Designing a minibinder against ribosomal protein bS16

The binder covers an exposed strand of bacterial small ribosomal subunit protein bS16, together with the loop leading into it, the neighboring sheet and parts of two helices. This surface has a nonpolar center and a charged rim. All structures and binding outcomes here are a computer model's predictions, not measurements.

Target sequence: MSVKIRLARRGAKKKPFYRIVAADVESPRDGKFLESVGTYDPMVEPAAIILNEERIRYWMGEGATPTTTVKSILKKQGFSSNPA

Starting binder, 85 residues: PSLEEILEAMAYRELEEFFDEEVRDLLKEDPEVTLEDLVDIFSNPVVVLRSKKSGKDLLRVRFSPEVKRRILRKHYEKWKKKLSQ

Predicted complex (target, then binder):
């Protein structure tokens, strides 16, 4: 099973701009994700980040890897980040 | 209000918006989802408010399970009613 933790774009400006999602790498055509595990809104000050920490740890424990951008968002948040 | 109170209110609003949209989306895909399912799905998210200028985290808050359940119930009842019409 190949799972990534990545950003998914949102359209509404008054809403968080990005979801943080766990998604199966093998399903690129549908763009579907397995679970929404947070949000990232860089367009407000201070930037707002929501993290479902237990679910992120679950997926990373199952072998999911965060993208470079998500790694930056997760920086100093106490996750088991390994260099890829 | 103090800076901490302002930031915590912002964090609470962000969590409410997160649950509002997630509950809406889940109920649209599966109308059989229950409040207990939602409580299980959303374990206990943390909200981080990060300064764009310094990169420093100004607030990191995890609301209690009671607050989580209360917000989830509010949005569950709202969307259950709206989508059943």
């Amino acid at each position: 099973m190949s799972v990534k933790i990545r950003l998914a774009r949102r359209g509404a400006k008054k809403k968080p701009f990005y979801r943080i999602v766990a998604a199966d790498v093998e399903s690129p055509r549908d763009g579907k994700f397995l679970e929404s595990v947070g949000t990232y809104d860089p367009m407000v000050e201070p930037a707002a980040i929501i993290l479902n920490e237990e679910r992120i740890r679950y997926w990373m424990g199952e072998g999911a890897t965060p993208t470079t951008t998500v790694k930056s968002i997760l920086k100093k948040q106490g996750f088991s980040s390994n260099p890829a | 209000p103090s800076l901490e109170e302002i930031l915590e209110a912002m964090a609470y609003r962000e969590l409410e918006e997160f649950f509002d949209e997630e509950v809406r989306d889940l109920l649209k895909e599966d109308p059989e989802v229950t409040l207990e399912d939602l409580v299980d799905i959303f374990s206990n998210p943390v909200v981080v408010l990060r300064s764009k200028k310094s990169g420093k985290d100004l607030l990191r808050v995890r609301f209690s399970p009671e607050v989580k359940r209360r917000i989830l119930r509010k949005h569950y009842e709202k969307w259950k009613k709206k989508l059943s019409q």

The binder's first strand pairs with the target's, as V46, V48 and R50 form backbone hydrogen bonds to target L51, I49 and A47. Its first helix lies across the adjacent surface. Each candidate is made from, and compared with, the parent sequence, meaning the best design so far.

Once S43N is in place, the binder is predicted to hold the target far more loosely. In a binder loop, S43 hydrogen bonds to target N52 and E54. Asparagine is also polar, but may be too bulky for this spot. The model cannot place the candidate reliably, and serine stays.

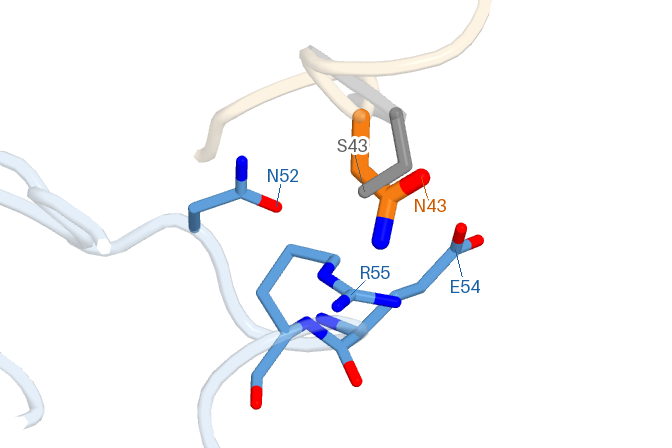
S43N laid onto the parent's pose, with the old side chain gray, the new one orange, and target N52, E54 and R55 blue. The close-ups each come from a single predicted structure, whose polar contacts are dashed; a bond that most other predictions lack is treated as absent in the text.

R50N/L58M may render the binder far less potent, by the model's estimate. Binder R50 rests against target I49 and hydrogen bonds to the backbone of S72 and I73, while L58, on the binder's second strand, touches target P46. Asparagine probably lacks arginine's reach, but no dependable structure emerges and neither edit is isolated. Both are dropped.

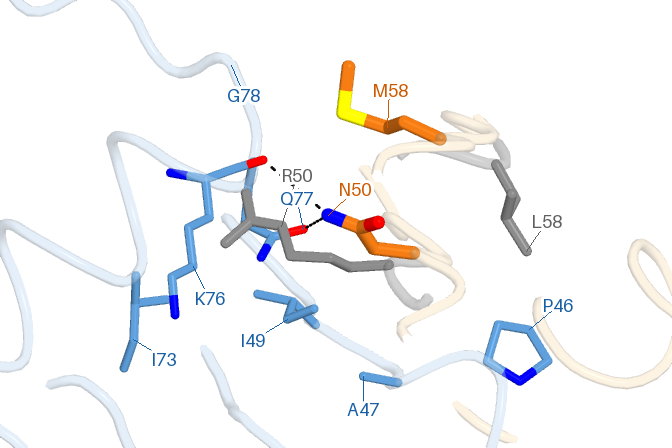
R50N/L58M with target P46, A47, I49, I73 and Q77.

The E14K/E21S candidate is expected to bind about as well as the parent sequence, which stands. On the first helix, K14 turns a like-charge encounter with target D41 into a salt bridge, while S21 gives up a bridge to target R10. The changes may cancel, or both may matter little.

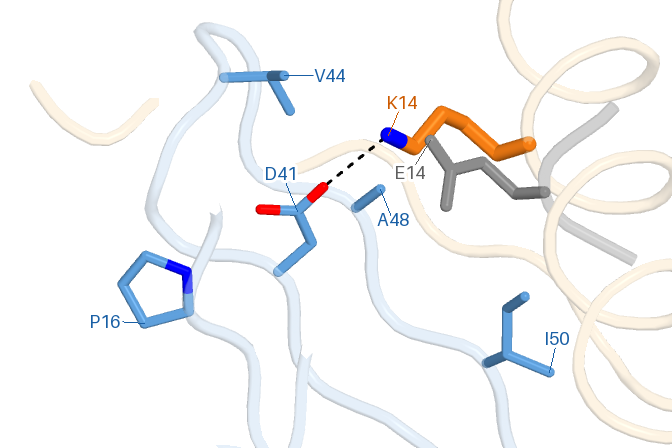
E14K near target D41, V44 and A48.

Per the model, binding after I41K moves upward. On the binder's second helix, isoleucine only grazes target N52. Lysine forms a salt bridge with target E35 and a backbone hydrogen bond to N52, and binder S51 gains a hydrogen bond to target E45. Reaching the acidic rim plausibly outweighs the nearby positive charge of target R55. I41K joins the parent sequence.

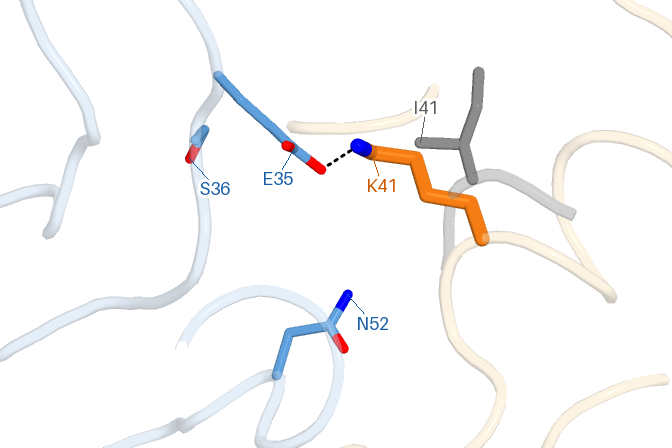
I41K with target E35, S36 and N52.

As I read the prediction, E14T/V48I is a non-event for binding. T14 removes a negative charge near target D41 and touches A48 and I50. Binder I48 keeps the strand pairing while exchanging contact with target Q77 for L51. Both branched side chains seem to fit this strand position, and neither edit is kept.

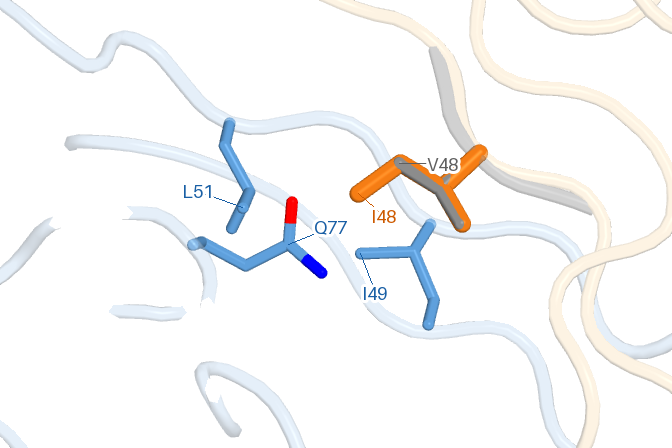
V48I, from E14T/V48I, beside target I49, L51 and Q77.

With V48I alone, the binder is predicted to bind as before. Isoleucine meets target I49 and Q77 just as valine does, so its extra carbon appears to add nothing. Elsewhere, binder E17 loses a salt bridge to target K15 without evident cost. Valine stays.

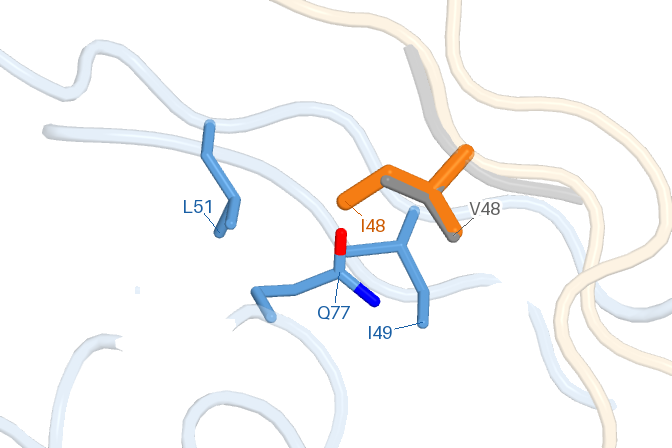
V48I alone beside target I49, L51 and Q77.

L58V may leave the binder equally potent, according to the model. Either side chain sits against target P46, suggesting that a smaller nonpolar group suffices to cover the proline ring. The parent sequence retains leucine.

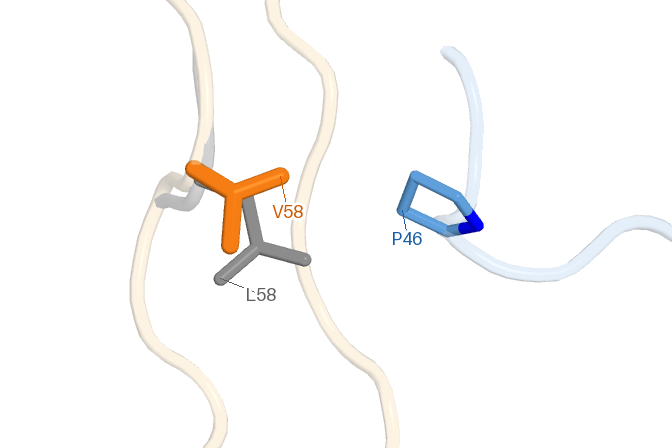
L58V next to target P46.

The M10R/E21M candidate binds about as well in the computation and is set aside. Binder M10 covers target V44 and P46, whereas arginine touches only V44. Binder M21 trades the salt bridge with target R10 for nonpolar contact with F17. These helix positions appear to accept quite different chemistry.

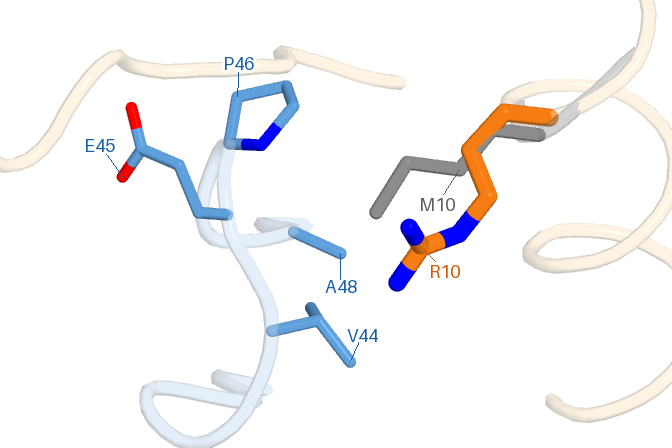
M10R near target V44, E45, P46 and A48.

Modelled binding after E17I moves sharply downward. Binder E17, on the first helix, pairs with target K15, while isoleucine finds no lasting partner. The binder shifts, separating its M10, D57 and R60 from their contacts with target V44, Q77 and E53, respectively. Since the K15 bridge also disappears harmlessly with V48I, its loss alone does not explain the drop. Glutamate stays.

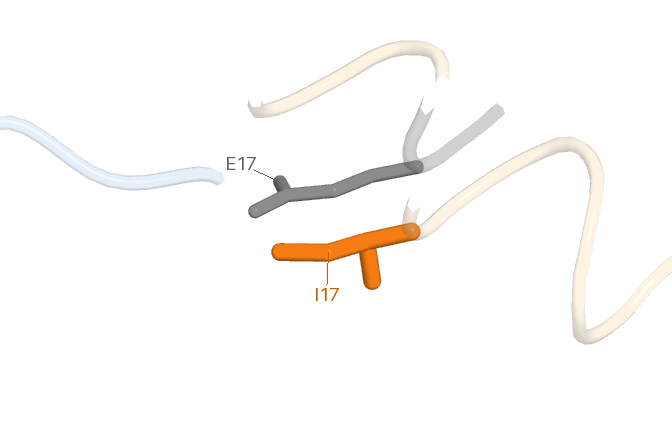
E17I with the old binder laid onto the new pose and no target residue near enough to draw.

To my eye, F18V/V46E is a large predicted loss for binding. Binder F18 lies over target G38, T39 and I50, and binder V46 against L51 and E53. Valine may underfill the first site, and glutamate would bring negative charge beside target E53. Either could be responsible for a candidate that finds no reliable placement, and both are discarded.

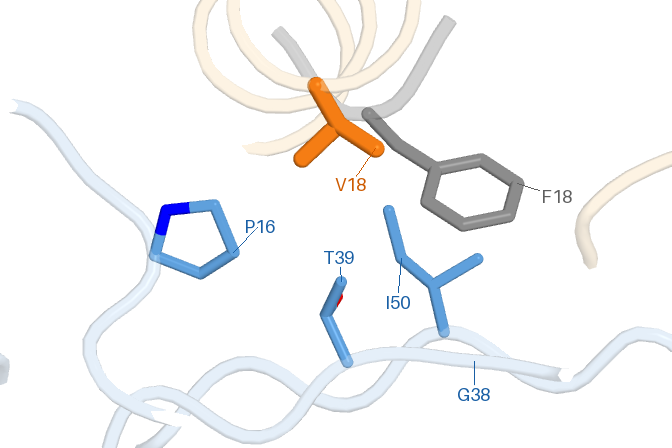
F18V laid onto the parent's pose, with target P16, G38, T39 and I50.

Once K41Y/R50P is introduced, the binder is expected to bind far more loosely. Tyrosine cannot reproduce the salt bridge to target E35, and proline lacks the backbone hydrogen that strand pairing uses. No trustworthy structure separates these possibilities, and the parent sequence stands.

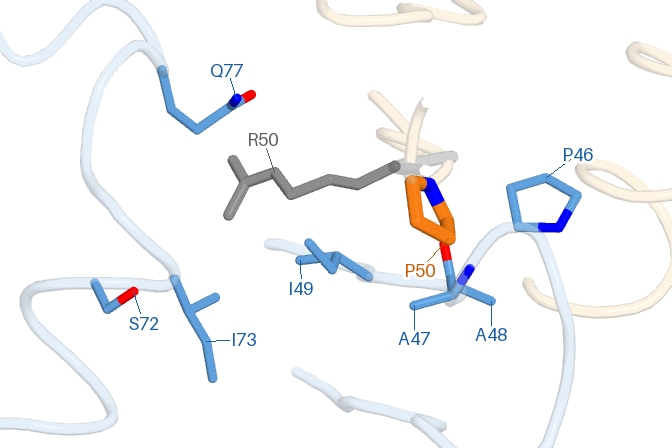
R50P, from K41Y/R50P, laid onto the parent's pose near target A47, I49, S72 and I73.

F18I/S51E may leave predicted potency unchanged. Binder I18 loses target G38 but still covers T39 and I50, so an aromatic ring seems optional. In the binder loop, E51 replaces a hydrogen bond to target E45 with like-charge proximity, while binder R50 gains contact with target I73. Neither edit is carried forward.

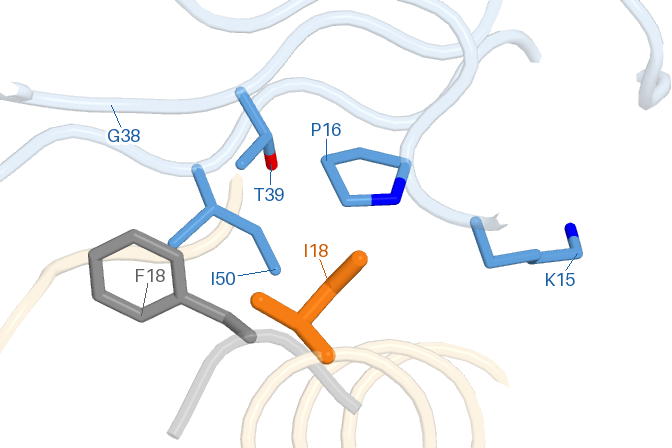
F18I with target G38, T39 and I50.

The E14Q/D25E candidate is computed to bind about as well, and is not kept. Binder Q14 still touches target A48 without placing a charge beside D41, and the longer E25 preserves the salt bridge to target R19. The binder's M10, E17 and S51 lose their contacts with target V44, K15 and E45, which suggests these are dispensable.

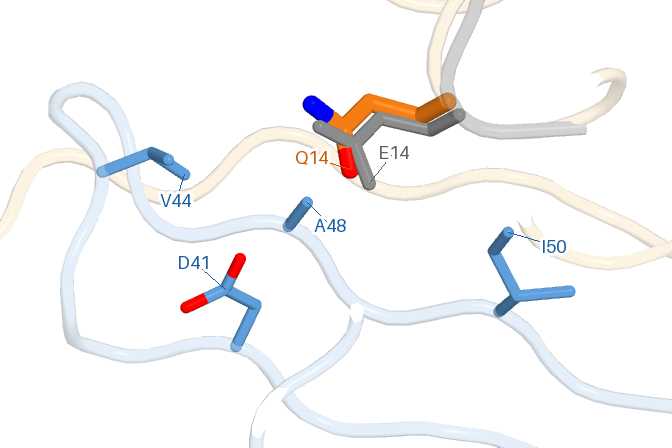
E14Q near target D41, V44, A48 and I50.

Per the model, binding after R50P alone moves steeply downward. Proline cannot donate a backbone hydrogen bond to target A47, nor reach the backbone of target S72, I73 and K75 as arginine does. That explanation is an inference, since no convincing complex forms, but this edit evidently does great damage without K41Y. Arginine stays.

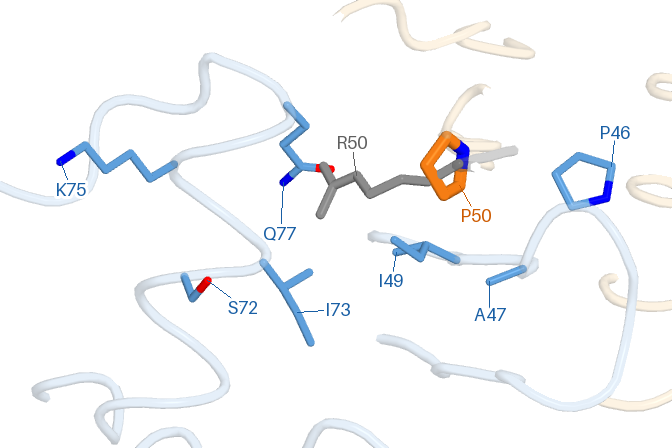
R50P with target A47, I49, S72, I73 and K75.

The way I see it, E21M/P45V is a predicted gain for binding. Binder M21 gives up the bridge to target R10 and lies along R19. On the first strand, P45 only brushes target L51 and N52, whereas V45 settles against N52. Binder N44 gains a backbone hydrogen bond with target E53, although binder S43 and E17 lose their links to target E54 and K15. Removing proline plausibly lets the strand pairing extend, but neither edit is tested alone. Both enter the parent sequence.

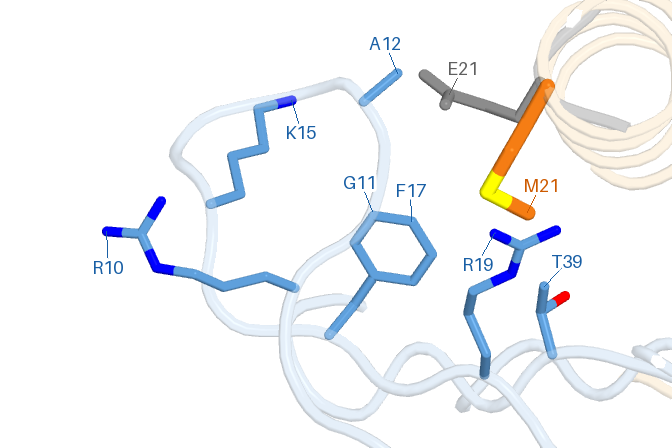
E21M among target R10, K15, F17 and R19.

With R60K in place, the binder is modelled to bind as before. On the second strand, lysine keeps arginine's hydrogen bond to target Q77 but loses the salt bridge to E53. That may be affordable because binder R62 also pairs with E53. The parent sequence retains arginine.

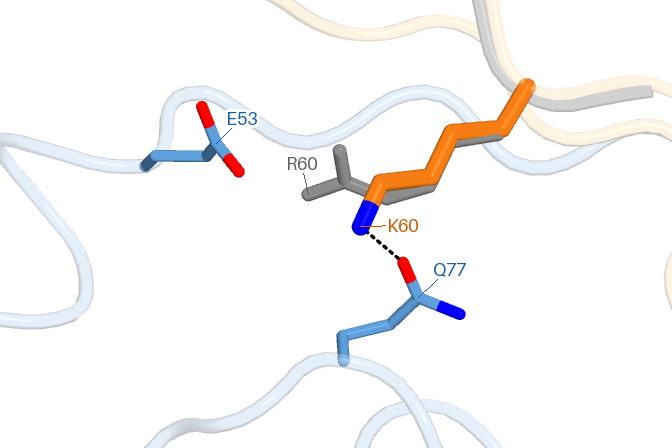
R60K with target E53 and Q77.

The best design overall carries E21M/I41K/P45V and is predicted to bind far better than the starting binder, with a confidently modelled interface.

Final sequence: PSLEEILEAMAYRELEEFFDMEVRDLLKEDPEVTLEDLVDKFSNVVVVLRSKKSGKDLLRVRFSPEVKRRILRKHYEKWKKKLSQ

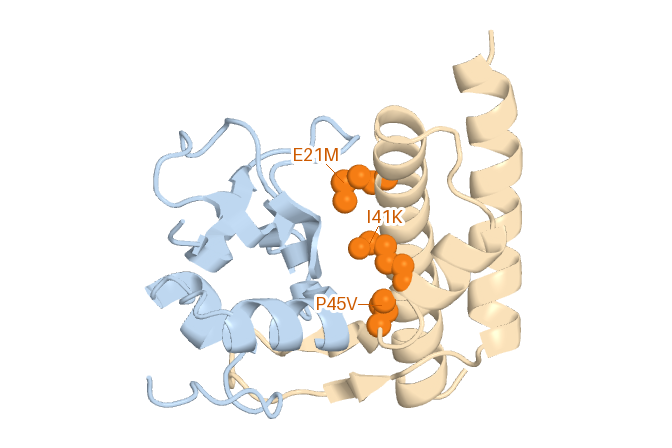
The final complex, with the target pale blue, the binder pale orange and the side chains that differ from the start as orange spheres.

The predictions favor, above all, a binder strand paired with the target from A47 to E53, through the backbones of binder N44, V46, V48 and R50. Branched nonpolar side chains suit binder positions 45 to 48, arginine at 50 reaches the target backbone around I73, and small, polar serine suits position 43.

Around that strand, they favor a sizable nonpolar residue at binder position 18 over target T39 and I50, nonpolar cover for target P46, and lysine at 41 facing target E35. Methionine at 21 is favored together with valine at 45, and the best design keeps acidic residues at 22 and 25 beside target R19. Binder positions 10, 14, 58 and 60 appear forgiving. The changes to avoid are proline at 50, asparagine at 43, isoleucine at 17, and the combinations R50N/L58M and F18V/V46E.